User: A tryptophan lies in the site on this target, a DUF1877 family protein from Myxococcota, with acidic residues nearby. What should a 77-residue minibinder offer it?

Target: MGAGLLKQIIGIYIRMDREEIHRLRDDPEILPKYDPRVAITDGRGIDLGRSWEELGVFLDGGVALPDHGPTVGDQPMPSTDERAAWSYIEPERVVEMAEELTAMRRREFKSRYKVDPEDTQDSLPAARTGGWGNRGAYLYSKLRMLADHFAAAADHGQGMLVRIGERV

Starting binder: NDEDEEVLEEVRELIRAFIFLIKRKVKRFLKDYPDLDDDQMEEFLRKLKFQFKIFKLQVRDVLDDDDDDDDDDDDDD

Folding the sequences together gives this model.
Amino acid sequence: MGAGLLKQIIGIYIRMDREEIHRLRDDPEILPKYDPRVAITDGRGIDLGRSWEELGVFLDGGVALPDHGPTVGDQPMPSTDERAAWSYIEPERVVEMAEELTAMRRREFKSRYKVDPEDTQDSLPAARTGGWGNRGAYLYSKLRMLADHFAAAADHGQGMLVRIGERV
Amino acid sequence: NDEDEEVLEEVRELIRAFIFLIKRKVKRFLKDYPDLDDDQMEEFLRKLKFQFKIFKLQVRDVLDDDDDDDDDDDDDD
Repeated sequence: MGAGLLKQIIGIYIRMDREEIHRLRDDPEILPKYDPRVAITDGRGIDLGRSWEELGVFLDGGVALPDHGPTVGDQPMPSTDERAAWSYIEPERVVEMAEELTAMRRREFKSRYKVDPEDTQDSLPAARTGGWGNRGAYLYSKLRMLADHFAAAADHGQGMLVRIGERV
Repeated sequence: NDEDEEVLEEVRELIRAFIFLIKRKVKRFLKDYPDLDDDQMEEFLRKLKFQFKIFKLQVRDVLDDDDDDDDDDDDDD
């Protein structure tokens, strides 16, 4: 399939050794030059597209974007990159997140996806869907992608580099 | 025109969501750390700046969304 060049704010997740993550953290000039496509091609990275946002809101109870966790990362990275917000997750936290993400089964996801947003404070538009449909099934597939990727990182004792930004 | 109004409404929704997020984070922070020190304040501010950067990226994306002319040749007859 040909890929169009679309302007979107997407989420990319790259499993990476603690030492490499800390080198990137300690030198903020590297991240603007870092090409996440290499990691994706090598199987070290995944691209959730725009689903990072709706999934993040969903996982945090359906009200607002989280300020930490598997979709946005735990710790901001210092960076001069104007096209992306970078963050990271330490390996110990990746293990915890992999367990939590993997434990979310389809039935539980489906039941929560139908939760009325009015039971929470004002919610983002992405969290307001009333039914499962194609949108719900698609979002669940992205949850499985994320869960499997975190599980792979956990199996390797790795952390996660998280990029929320313009498509590369 | 209708496209400008849609873009404007998208920006308004982003602003509402961001304000909601910030109010929630400030309220929770003040409740959790009534005797906060300088390190806790610096960490809180760092996380707020991160959220603001995401917000800025989202607004820029909405304002630049029409680079790929959506009305390019609507006549499919």

Model: The starting binder presents two helices. The first meets the target's D60, V63, A64 and D67, while the second runs across its I9, R83, A84, A85 and I164. All structures and outcomes here come from computation, not from measured affinities.

User: What does E13R+K47R+Q51H do to the binder?

Model: It brings a large predicted gain and becomes the reference. On the first helix, E13 had no steady partner, whereas R13 forms a salt bridge with target E53. On the second, R47 pairs with target D67 and hydrogen-bonds to the D74 backbone, and H51 bonds to the D67 backbone where Q51 used that of P66. Added positive charge plausibly suits this acidic surface, but the pose shifts and no mutation can be credited alone.

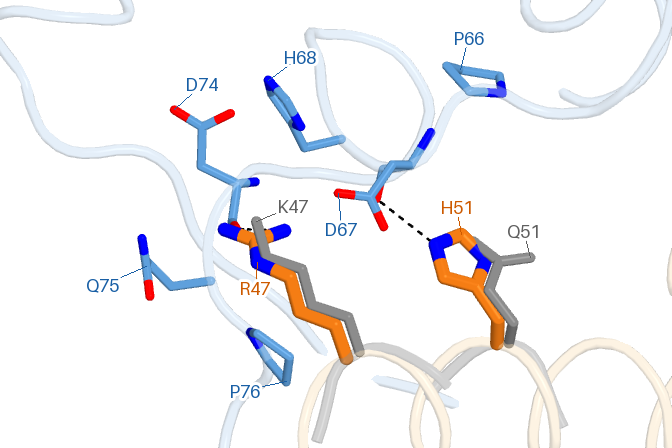
K47R and Q51H near target P66, D67 and D74, with old side chains gray, new ones orange and target residues blue. Here and below, any dashes link polar atoms that lie close in one sampled model; the text goes by what most predictions agree on, which may be fewer bonds.

User: And I54R, on the second helix?

Model: Predicted affinity is far lower. Binder I54 rests against target W52, A85 and I164. Arginine loses A85 and the binder shifts, probably because a charge is poorly accommodated in this hydrophobic patch.

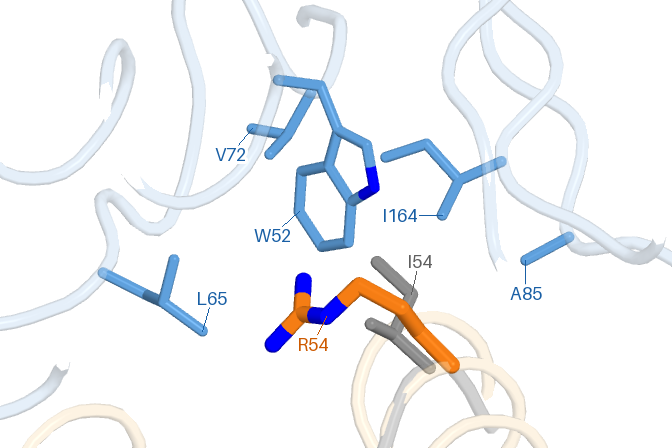
I54R beside target W52, A85 and I164.

User: What about Q58H, one turn along?

Model: It is predicted to destabilize the complex greatly. Histidine keeps glutamine's contact with target I9 and its hydrogen bond to E53, but leaves W52. The pose moves, breaking the salt bridges from binder R13 and R24 to target E53 and D60. The rigid ring may fit less well than a flexible amide.

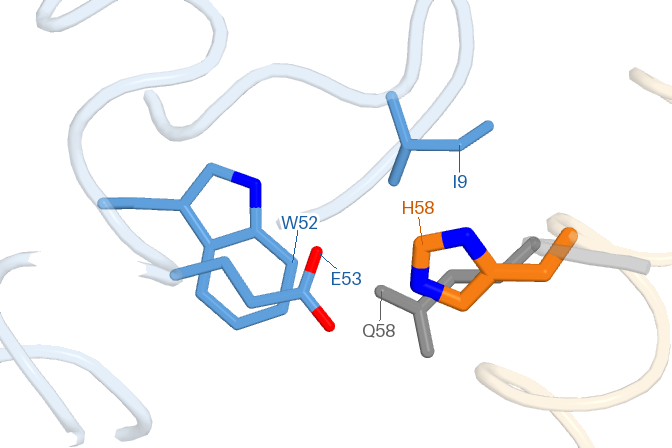
Q58H with target I9, W52 and E53.

User: How does R24W+R60K+D67E fare?

Model: This mutant comes out far behind in the prediction. Binder R24 paired with target D60 and bonded to the L65 backbone, while tryptophan only leans on V63. Binder K60 retains the salt bridge to target E166 but drops arginine's bond to the E82 backbone. The binder's own position 67 has no steady contact either way. The missing polar links are plausible causes, though not separable.

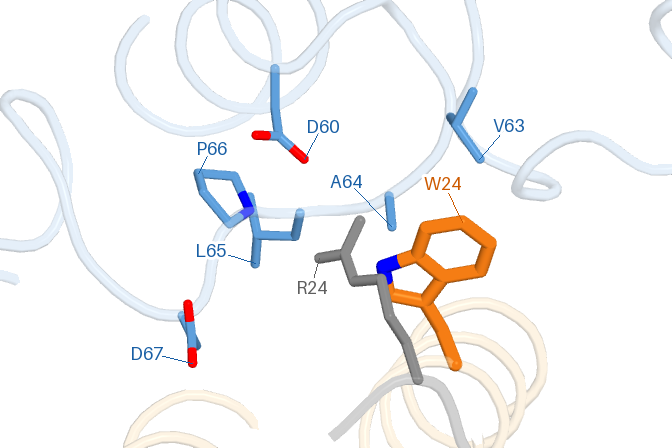
R24W near target D60, V63 and L65.

User: And R24K+E43D+D66E?

Model: Predicted affinity is essentially unchanged, so the reference stays. Binder K24 still pairs with target D60, although the bond to the L65 backbone goes. Binder positions 43 and 66 hardly engage the target. This suggests that charge matters more at 24 than the extra hydrogen bond.

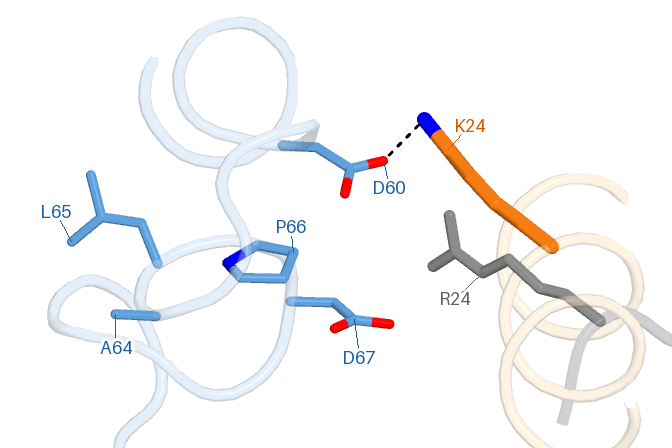
R24K with target D60 and L65.

User: What happens with F20A?

Model: The prediction barely moves, and F20 is kept. The ring lies against target V63 and A64, and alanine only grazes A64, so that packing apparently contributes little.

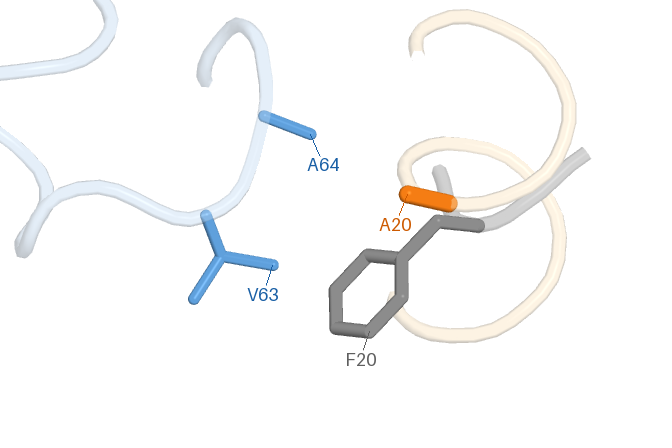
F20A beside target V63 and A64.

User: What about R16Y+H51N+D61I?

Model: That is a predicted loss. Binder Y16 gives up arginine's salt bridge to target D122, and N51 lacks histidine's bond to the target D67 backbone. Binder I61 adds target Q8 and E166 to aspartate's contacts with K7 and I9, but this evidently does not compensate. The blame cannot be assigned to one mutation.

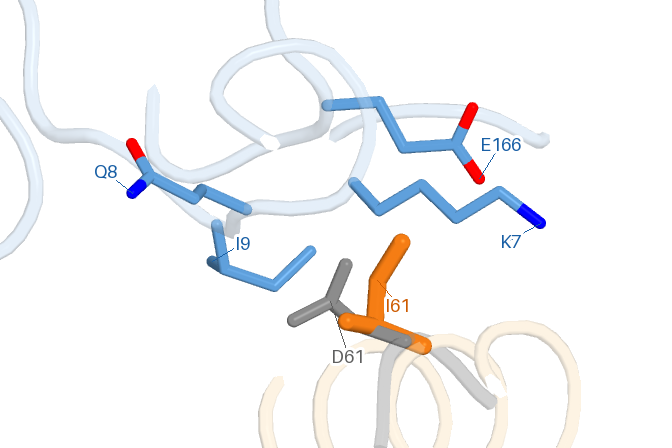
D61I among target K7, Q8, I9 and E166.

User: And D61L by itself?

Model: It comes out behind in the prediction. Leucine touches target K7, Q8 and I9, yet the pose shifts and the first helix loses contacts with target L65 and D67. A small acidic residue may suit this spot near the target's lysine better than a hydrophobic one.

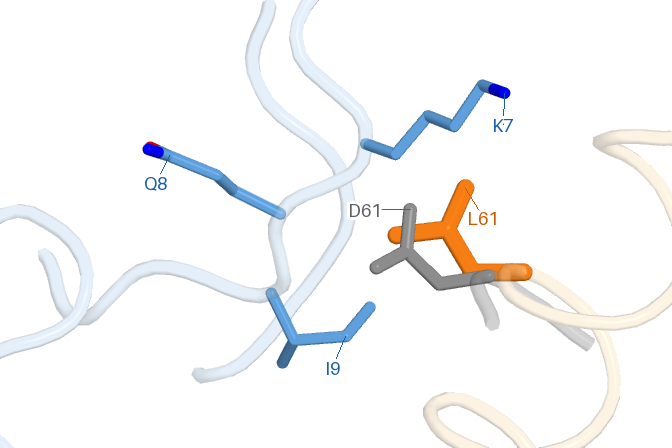
D61L with target K7, Q8 and I9.

User: What does L21A+R24Y+L57F give?

Model: A large predicted loss. In the reference, binder L21 meets target L65, R24 pairs with D60, and L57 sits on R83 and A84. The mutant has no reliably modelled position on the target, so there are no new contacts to explain which change matters.

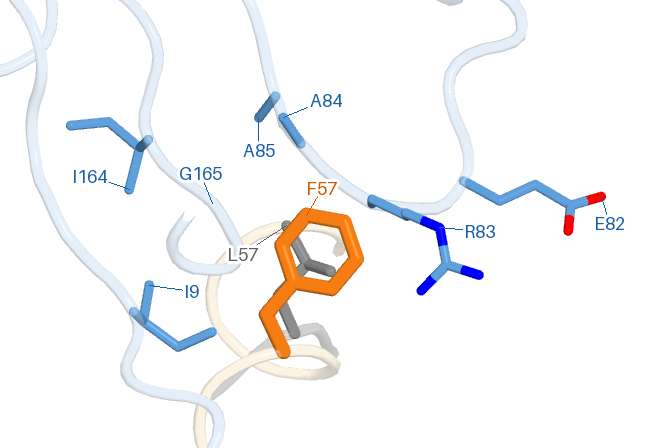
L57F with target R83, A84 and their neighbours.

User: And L57A alone?

Model: Predicted affinity falls sharply, and the binding mode is again uncertain. Alanine removes most of the side chain that covered target R83 and A84, suggesting that leucine's bulk helps seat the second helix.

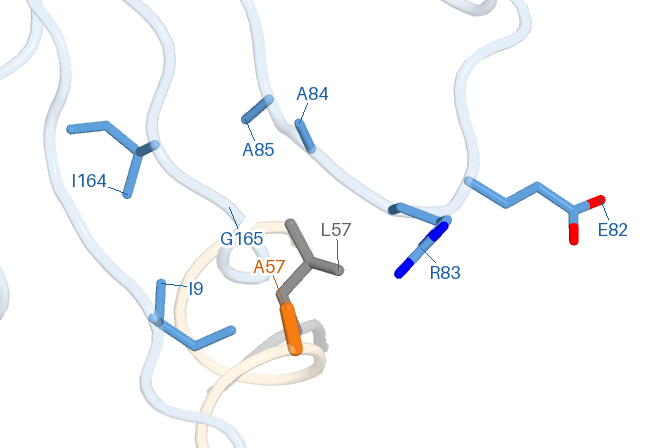
L57A near target R83 and A84.

User: How about L21Y+D61F+D66Q?

Model: The combination is predicted to destabilize the complex severely. Binder Y21 leaves target L65 and only brushes D60. Binder F61 keeps target K7 and I9 and adds E166, while Q66 has no steady partner. The pose shifts and both salt bridges to target D67 vanish, perhaps because the aromatic rings are too bulky.

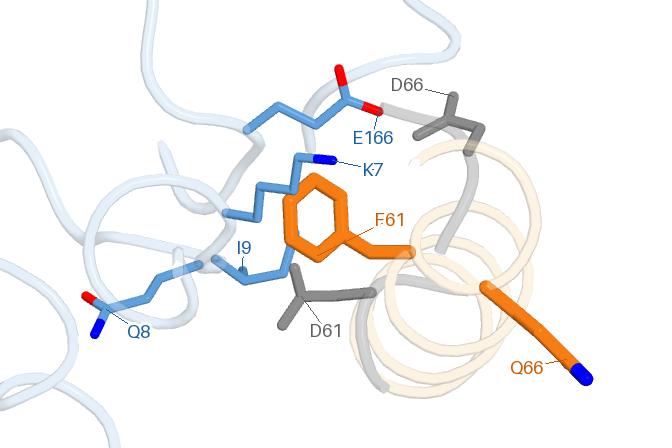
D61F and D66Q, with target K7, Q8, I9 and E166.

User: And L21A+I54L+D64S?

Model: Predicted affinity is lower. Binder A21 scarcely reaches target L65, and L54 holds A85 and I164 but loses W52. Binder position 64 only skims target K7, before and after. Thinner hydrophobic packing at either 21 or 54 could account for it.

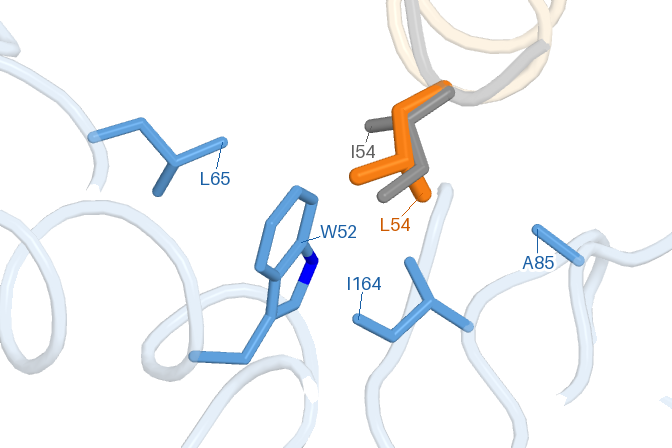
I54L beside target W52, A85 and I164.

User: What does K25L do, on the first helix?

Model: It is predicted to stabilize the complex and becomes the reference. Leucine still lies against target D67 but cannot form lysine's salt bridge. Binder R28 now pairs with that aspartate, R47 lets go of it, and F50 gains contact with target W86. The benefit may come from this rearrangement more than from leucine's own contact.

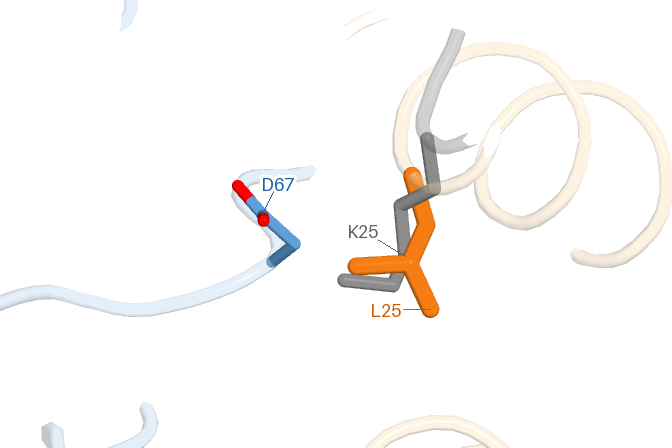
K25L next to target D67.

User: And R46M, on the second helix?

Model: There is no appreciable predicted change, and it is not adopted. Arginine and methionine both just graze target P76, so the charge seems dispensable.

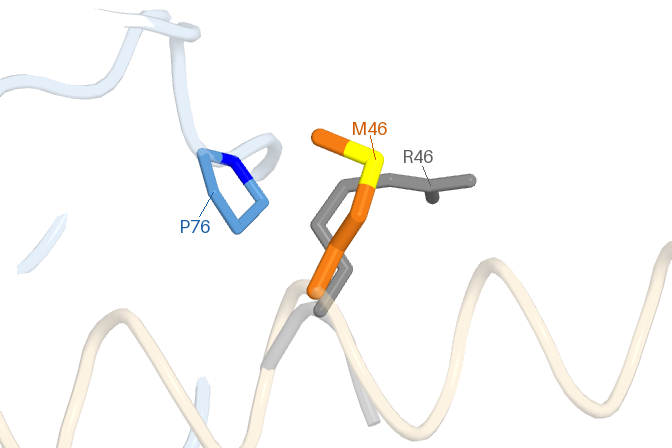
R46M near target P76.

User: What about R46A?

Model: It is level with the reference in the prediction, and R46 stays. Alanine also hardly meets target P76. Binder R13 and R16 pick up contacts with target L124 and D122, without evident benefit.

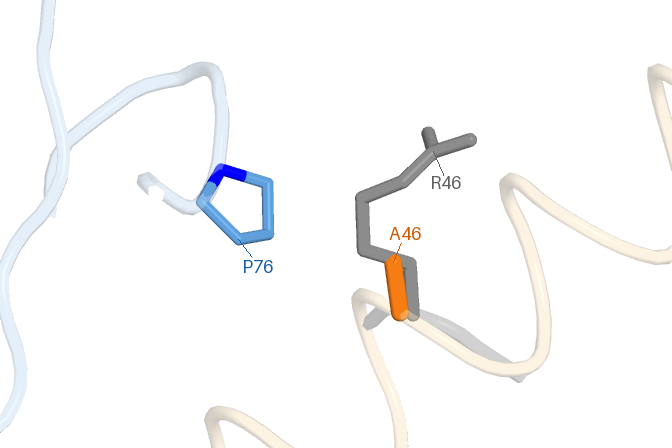
R46A near target P76.

User: Which design is best overall?

Model: The one carrying E13R+K25L+K47R+Q51H, which is far ahead of the start in the prediction and has a confidently modelled interface.

Final binder: NDEDEEVLEEVRRLIRAFIFLIKRLVKRFLKDYPDLDDDQMEEFLRRLKFHFKIFKLQVRDVLDDDDDDDDDDDDDD

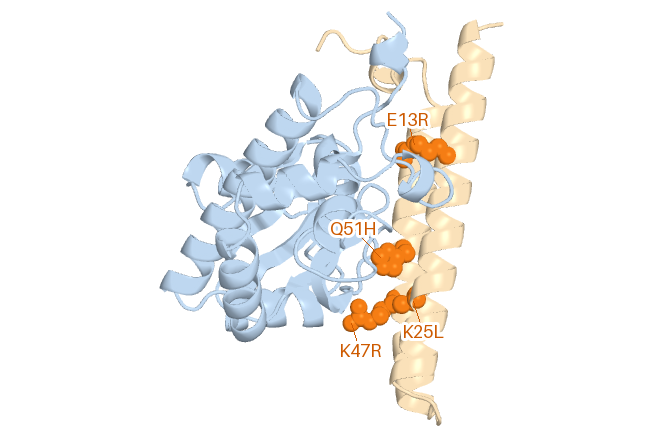
The whole final complex, with the target pale blue, the binder pale orange and side chains that differ from the start as orange spheres.

User: So what does this target want from a binder?

Model: The predictions favor a closely fitted second helix: isoleucine at binder 54 against target W52, A85 and I164, leucine at 57 over R83 and A84, and glutamine at 58 reaching W52 and E53. Aspartate is preferred at 61. Binder F50, K53 and R60 extend this face, though none is tested alone.

Around that core, the predictions favor positive residues facing the target's acids: R13 at E53, arginine or lysine at 24 for D60, and R28 at D67 with leucine at 25. Binder R47 and H51 bond to the target backbone, but their benefit is seen only together with R13. Leucine at 21 is worth retaining, although it is only ever changed in combination. Positions 20 and 46 tolerate alanine.

The changes to avoid, by these predictions, are arginine at 54, alanine at 57, histidine at 58, hydrophobic residues at 61 and, less certainly, aromatic rings at 21 or 24.